The target is V-type ATP synthase subunit E from the Cyanobacteriota/Melainabacteria group.

Target sequence: MSLAEIEKLVLKEAESEANKLRTTNKDELEHLAKLSQQKIAELKKQVDHETQLEVEQAKREILVPARQKAKKALLETKQQILSAIYSDIQKEKKLSNAELAKVREESEVATAKLLFLGTRK

Starting binder sequence: NLIEELEEKLEEKHELFEEEDEEVEEEIEERVDEFVEEVFKKGISPEEAEKKKKELEEWVVDAEQAVAIAEMKASYEILKKYIIELLEEN

Structure prediction before any mutation:
């Protein structure tokens, strides 16, 4: 066997091994890319779900206390308007303070039902 | 019956203001959605977010009340007559 023939055989074996490594590496990279894409898709789905839950919680954190505070302020304002109405009745009917107190006591439950029933829904 | 007539007039006033109440609720939803978008999408600073949150909360408090207060003011004379009629029937 000549030196030239030995050299050609070694180069052929080296090329064959290089091709095997390229194929193996290509297959491994394709597998890892597929797994990575699956993991990314799963994480994105999980993040989207968690973000939606956080969005809804953020809305409630504003709306719930604001609506509770508004209900309290509205109750106070309704009482002020009712007091103004009773004062107008006192002036129009020329009632004493004792007579007004009796008028208010006898009517306030019924008027409160109308005012609060209509706005509670 | 006069008391029933006045109750019907008060309900008519409530129905008249109910459409405006729906418009206010829609605007509340829009402003809350805008705030949430700024926090979760644009990533404003925590200090800016807290300031905007407090301003929005105050605006919502005022908006939730505004239609109901206007309805009561528009119903003032009907309520006054209703109270008088309740007492005269007793």

Every structure and effect described here comes from computed predictions rather than measurement.

## Trial 1

Q: Judge the binder with mutations Y76R, K80Y and I83W: does predicted binding drop?

A: Yes, it drops, and the starting design remains the current lead. Binder Y76 lies against target I81, A84, I85 and D88, whereas arginine keeps only I85 and a salt bridge to D88. Y80 trades lysine's salt bridge with target E92 for a hydrogen bond. W83 reaches more of the target, including L82 and S107, but apparently cannot offset these losses.

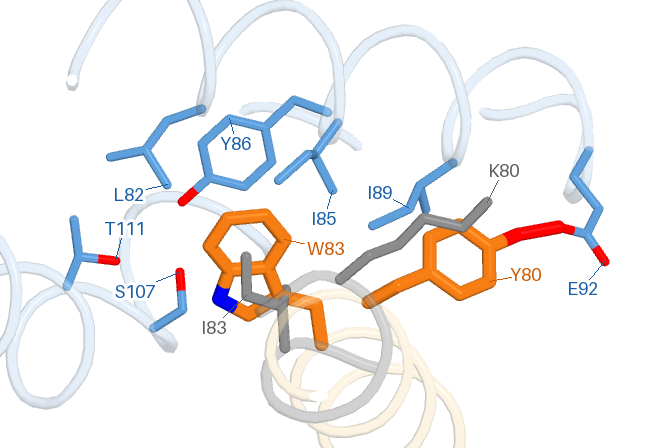
I83W and K80Y near target Y86, I89 and E92, with old side chains gray, new ones orange and target residues blue. Dashes in these pictures mark polar contacts in a single prediction; the text follows the consensus of the predictions, so the two can differ.

## Trial 2

Q: Is the V60I, V61L, Y82M variant predicted to outperform the current lead?

A: No, they perform alike, and the mutations are set aside. I60 touches target A66 just as valine does, while L61 keeps only A70 of valine's three partners. M82 gives up the ring's contact with target T111 and L114, so those contacts look dispensable.

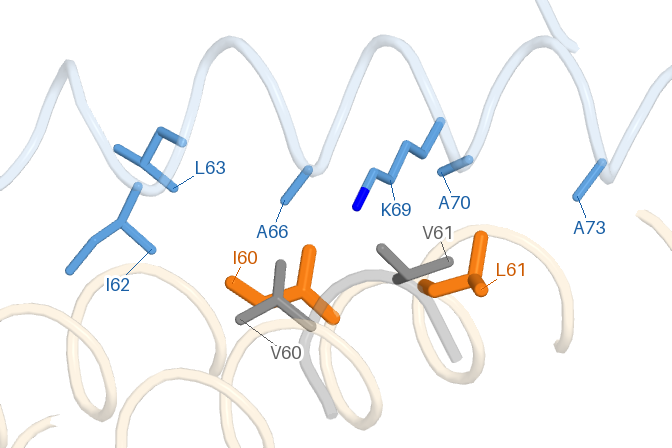
V61L and V60I near target A66, K69 and A70.

## Trial 3

Q: Would the M72Q, K80A variant be expected to bind less well than the current lead?

A: Yes, less well, so it is discarded. Polar glutamine keeps target K78 but loses methionine's hydrophobic partners, I81 and L115. Alanine merely grazes target I85 and I89 and cannot form a salt bridge with E92. Either loss could be responsible.

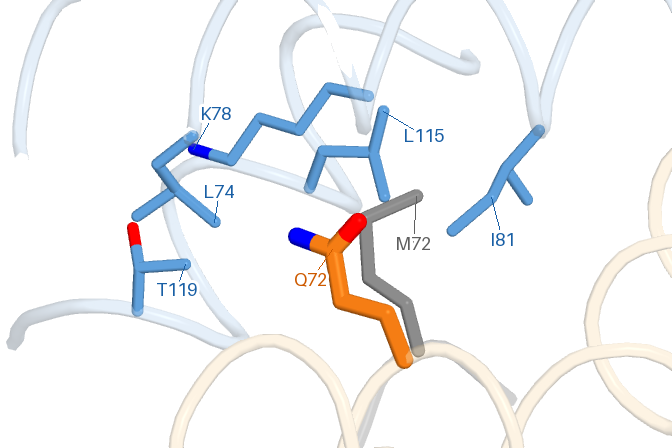
M72Q near target K78, I81 and L115.

## Trial 4

Q: Is combining E64K, Y76V and L87K a predicted upgrade?

A: No, a large downgrade, and the current lead stays. No reliable bound arrangement emerges, so explanations are tentative. Lysine replaces the acid paired with target R67, valine lacks tyrosine's reach and its hydroxyl for target D88, and K87 puts a charge where leucine meets target V103.

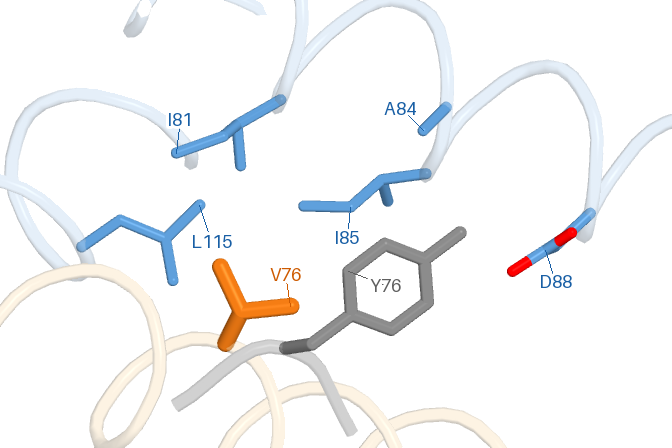
Y76V near target I81, A84, I85 and D88.

## Trial 5

Q: Judge the V60F, Q65L variant: does modelled binding drop?

A: No, it climbs, and this becomes the current lead. On the binder's second helix, V60 touches only target A66, while phenylalanine spans A66, R67 and A70. Position 65 shifts from target A70 and A73 to A73 and T77. Alanines leave room on a helix surface, which larger hydrophobic groups plausibly fill, although neither mutation is tested alone. Binder E29 also gains a salt bridge with target R67.

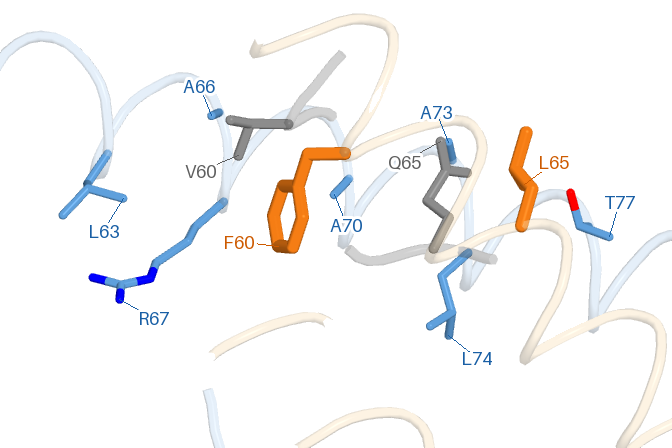
Q65L and V60F near target A66, R67, A70, A73 and T77.

## Trial 6

Q: Does the H14F, D62S, Y76W variant outperform the current lead in predicted binding?

A: No, they perform alike, so nothing is kept. Tryptophan preserves tyrosine's packing against target I81 and I85 and its hydrogen bond to D88, suggesting that either ring serves. F14 exchanges a backbone hydrogen bond at target L117 for packing against L115. Position 62 has no lasting target contact either way.

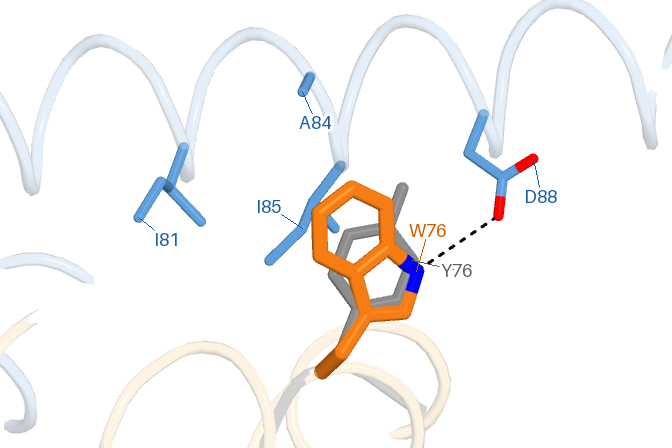
Y76W near target I81, A84, I85 and D88.

## Trial 7

Q: Would the V36F, E57D, E64D variant be expected to bind less well than the current lead?

A: No, about as well, and the lead stands. On the first helix, F36 trades target V55 for I62 while keeping A58 and K59. The shorter D57 loses a salt bridge with target K69, and D64 still touches A70. Extra bulk at 36 brings no evident benefit in this combination.

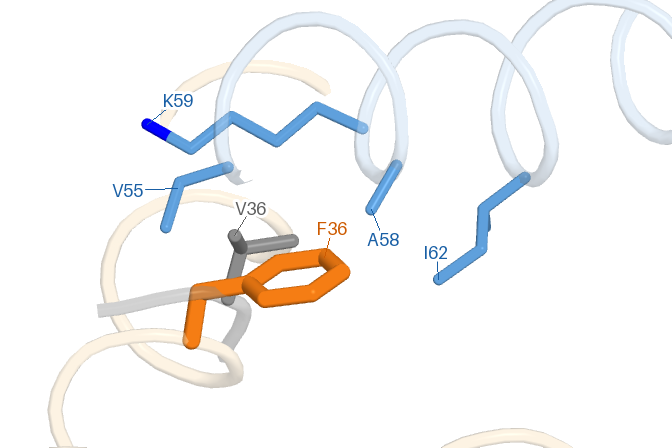
V36F near target V55, A58, K59 and I62.

## Trial 8

Q: Is pairing E64Q with L79I a predicted upgrade?

A: No, more of a sidegrade, and it is not adopted. Q64 rests against target A70 as glutamate does, so the charge appears unnecessary in this lead. Isoleucine, an isomer of leucine, keeps the same hydrophobic partners, target I85 and L115.

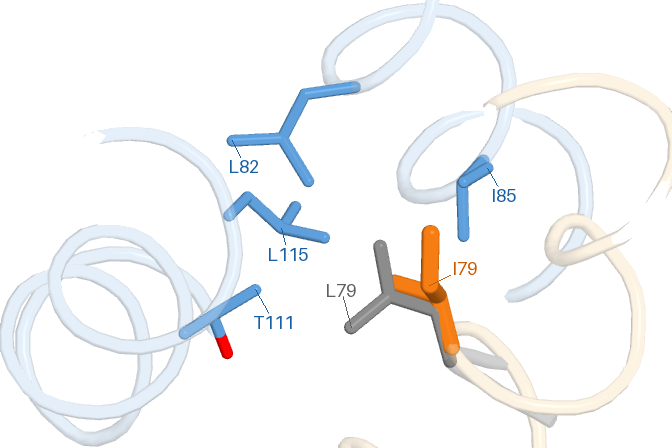
L79I near target I85 and L115.

## Trial 9

Q: Judge the E22T, E25K variant: does predicted binding drop?

A: No, it holds steady, and the current lead remains. Neither residue at 22 engages the target consistently. Reversing the charge at 25 removes a salt bridge with target R67, perhaps harmlessly because binder E29 also pairs with that arginine.

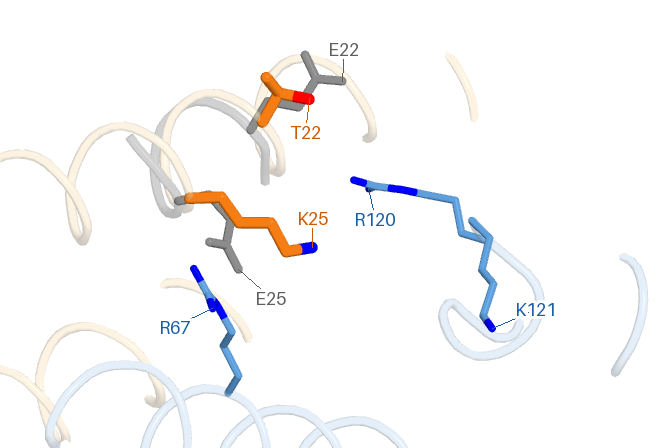
E25K and E22T with target R67, R120 and K121.

## Trial 10

Q: Is the A68L, Y76W, L79I variant predicted to outperform the current lead?

A: Yes, it outperforms, and all three mutations carry forward. Alanine at 68 touches target L74 and K78, and leucine extends that patch to T77 and I81. W76 keeps the hydrogen bond to target D88, and I79 keeps I85 and L115. Both appeared in earlier neutral combinations, so added hydrophobic packing by L68 is the likeliest explanation, though it is not isolated.

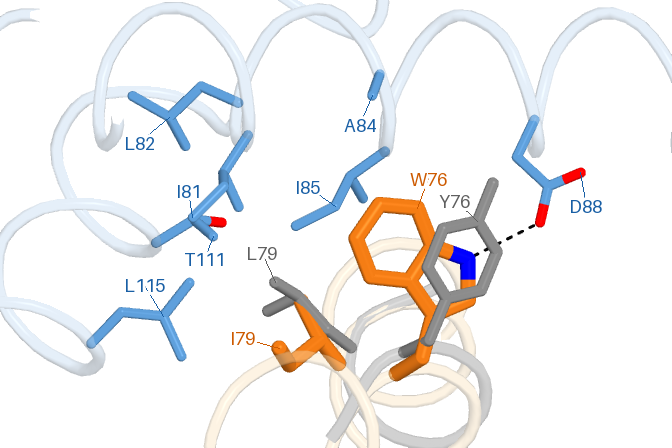
Y76W and L79I near target A84, I85, D88 and L115.

## Trial 11

Q: Would the A49F, L86Y variant be expected to bind less well than the current lead?

A: No, about as well, and neither mutation is retained. F49 reaches target I62, which alanine does not. Y86 settles against target S107 and A110, which leucine only brushes. These additions lie toward the ends of the interface, where extra contact may matter little.

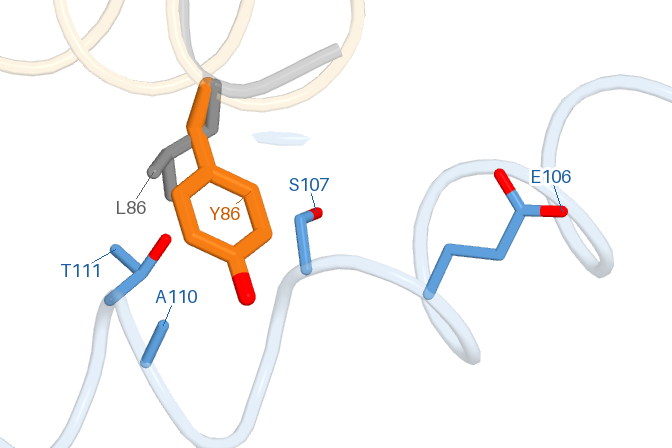
L86Y near target S107, A110 and T111.

## Trial 12

Q: Is combining H14F and V32A a predicted upgrade?

A: No, a sidegrade that leaves the lead in place. H14 now only skims target T119, whereas phenylalanine lies against L115. Alanine at 32 keeps target K59 and L63 but loses I62. A gain and a loss may cancel, or both may be minor.

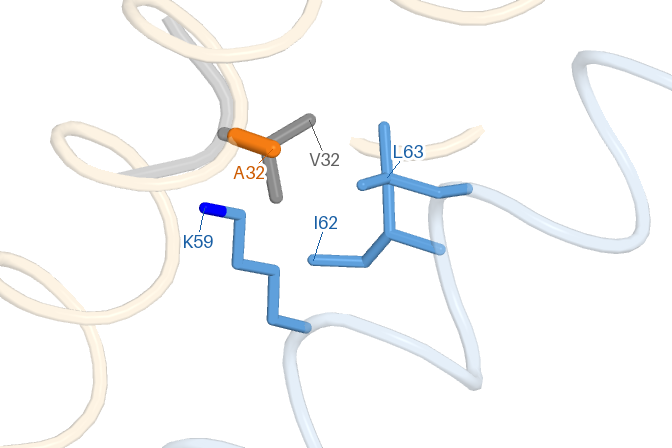
V32A near target K59, I62 and L63.

## Trial 13

Q: Judge the H14F, E58N variant: does computed binding drop?

A: No, it holds steady, so the lead is unchanged. Position 58 stays out of the interface with either residue. F14 again meets target L115 as binder L10 loses it, suggesting that one hydrophobic contact simply replaces another.

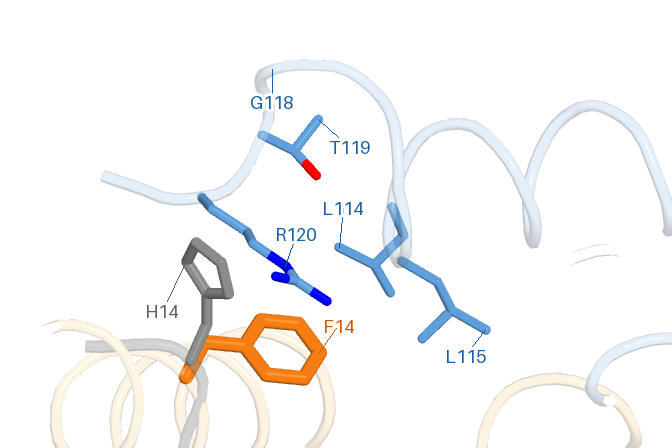
H14F near target L114, L115 and T119.

## Trial 14

Q: Does the E7K, E25M variant outperform the current lead in modelled binding?

A: No, they perform alike, and the variant is left behind. Lysine and glutamate both touch target L114, probably through their carbon chains, whatever the charge. M25 hardly reaches target R67, again suggesting that the salt bridge from 25 is expendable.

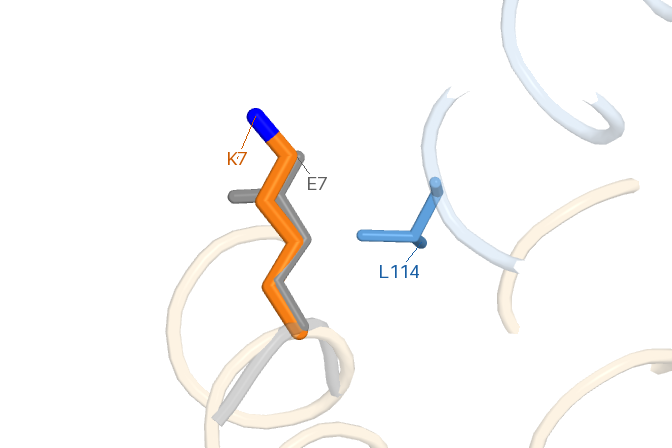
E7K near target L114.

## Trial 15

Q: Would the E37D, Y82W, L87P variant be expected to bind less well than the current lead?

A: No, about as well, and the lead stays. W82 adds target A110 and T111 to tyrosine's L114 contact, while P87 keeps E106 but loses V103. Proline disrupts helices, but may be tolerated this near the binder's end. Neither acid at 37 makes steady target contact.

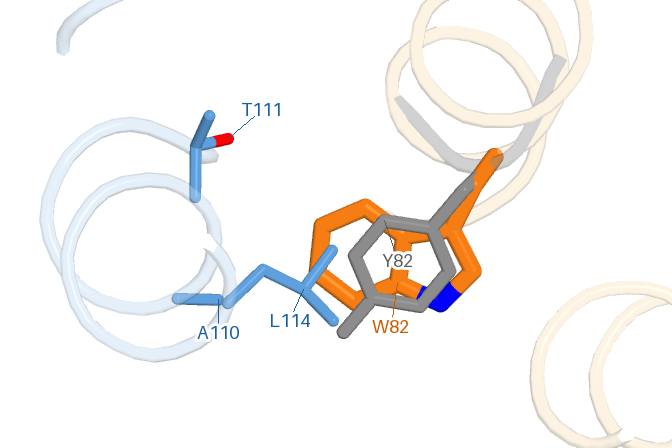
Y82W near target A110, T111 and L114.

## Trial 16

Q: Is pairing D33N with E57G a predicted upgrade?

A: No, more of a sidegrade, so it is not kept. Asparagine turns the salt bridge with target K59 into a hydrogen bond, preserving a polar link. Glycine gives up most of glutamate's contact with target A66, which appears to contribute little.

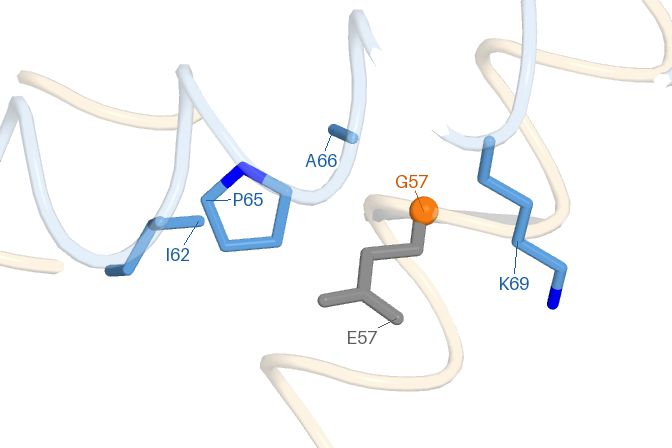
E57G near target A66 and K69.

## Trial 17

Q: Judge the D21M, A49F, E64Q variant: does predicted binding drop?

A: No, it holds steady, and the lead is retained. M21 just grazes target L74, where aspartate has no contact, and F49 gains E61 and I62. Q64 keeps target L74 but loses A70. As in trial 11, a ring at 49 adds contact without evident reward.

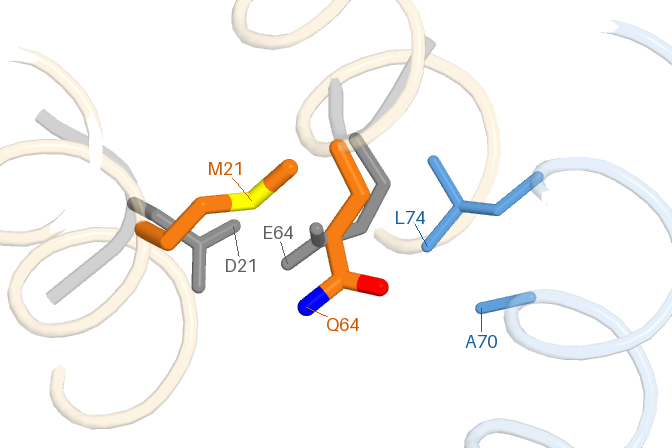
E64Q and D21M near target A70 and L74.

## Trial 18

Q: Is the F60D, E64L variant predicted to outperform the current lead?

A: No, it underperforms by a wide margin and is discarded. D60 forms a salt bridge with target R67 but abandons the ring's packing across A66, R67 and A70. L64 keeps target L74 and loses A70. Since Q64 loses A70 without apparent harm, replacing a hydrophobic group with a charge at 60 is the likelier cause, though the pair is not separated.

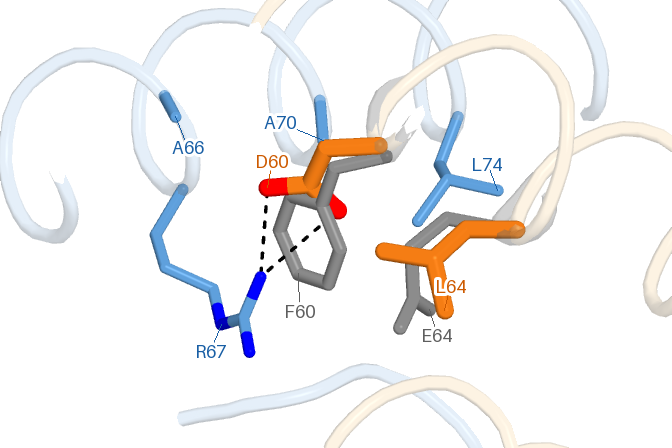
F60D and E64L near target A66, R67, A70 and L74.

## What the target wants

The best design comes from trial 10. It carries V60F, Q65L, A68L, Y76W and L79I, and is predicted to bind far better than the start, with a confidently modelled interface.

Final binder sequence: NLIEELEEKLEEKHELFEEEDEEVEEEIEERVDEFVEEVFKKGISPEEAEKKKKELEEWFVDAELAVLIAEMKASWEIIKKYIIELLEEN

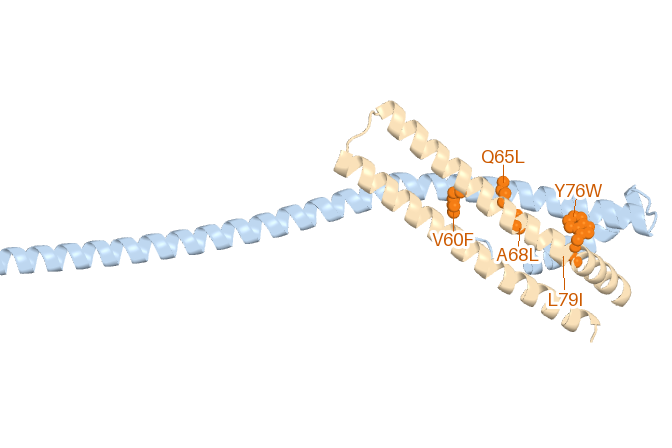
The final complex, with the target pale blue, the binder pale orange and side chains that differ from the start as orange spheres.

The predictions favor a hydrophobic stripe along the binder's second helix: phenylalanine at 60 over target A66 and A70, and leucines at 65 and 68 against A73, L74, T77 and I81. Methionine at 72 and leucine or isoleucine at 79 continue it toward target I85 and L115. Position 76 suits tyrosine or tryptophan, which can both pack and donate a hydrogen bond to target D88. Lysine at 80 complements the acidic target D88 and E92.

The combinations predicted to weaken binding put a charge at 60, make 72 polar, remove the ring at 76 or replace K80, so these changes are best avoided, although none is tested alone. Charges at 7, 25, 33 and 57 appear negotiable, and larger rings at 14, 36, 49, 82 and 86 bring no predicted gain in the combinations tried.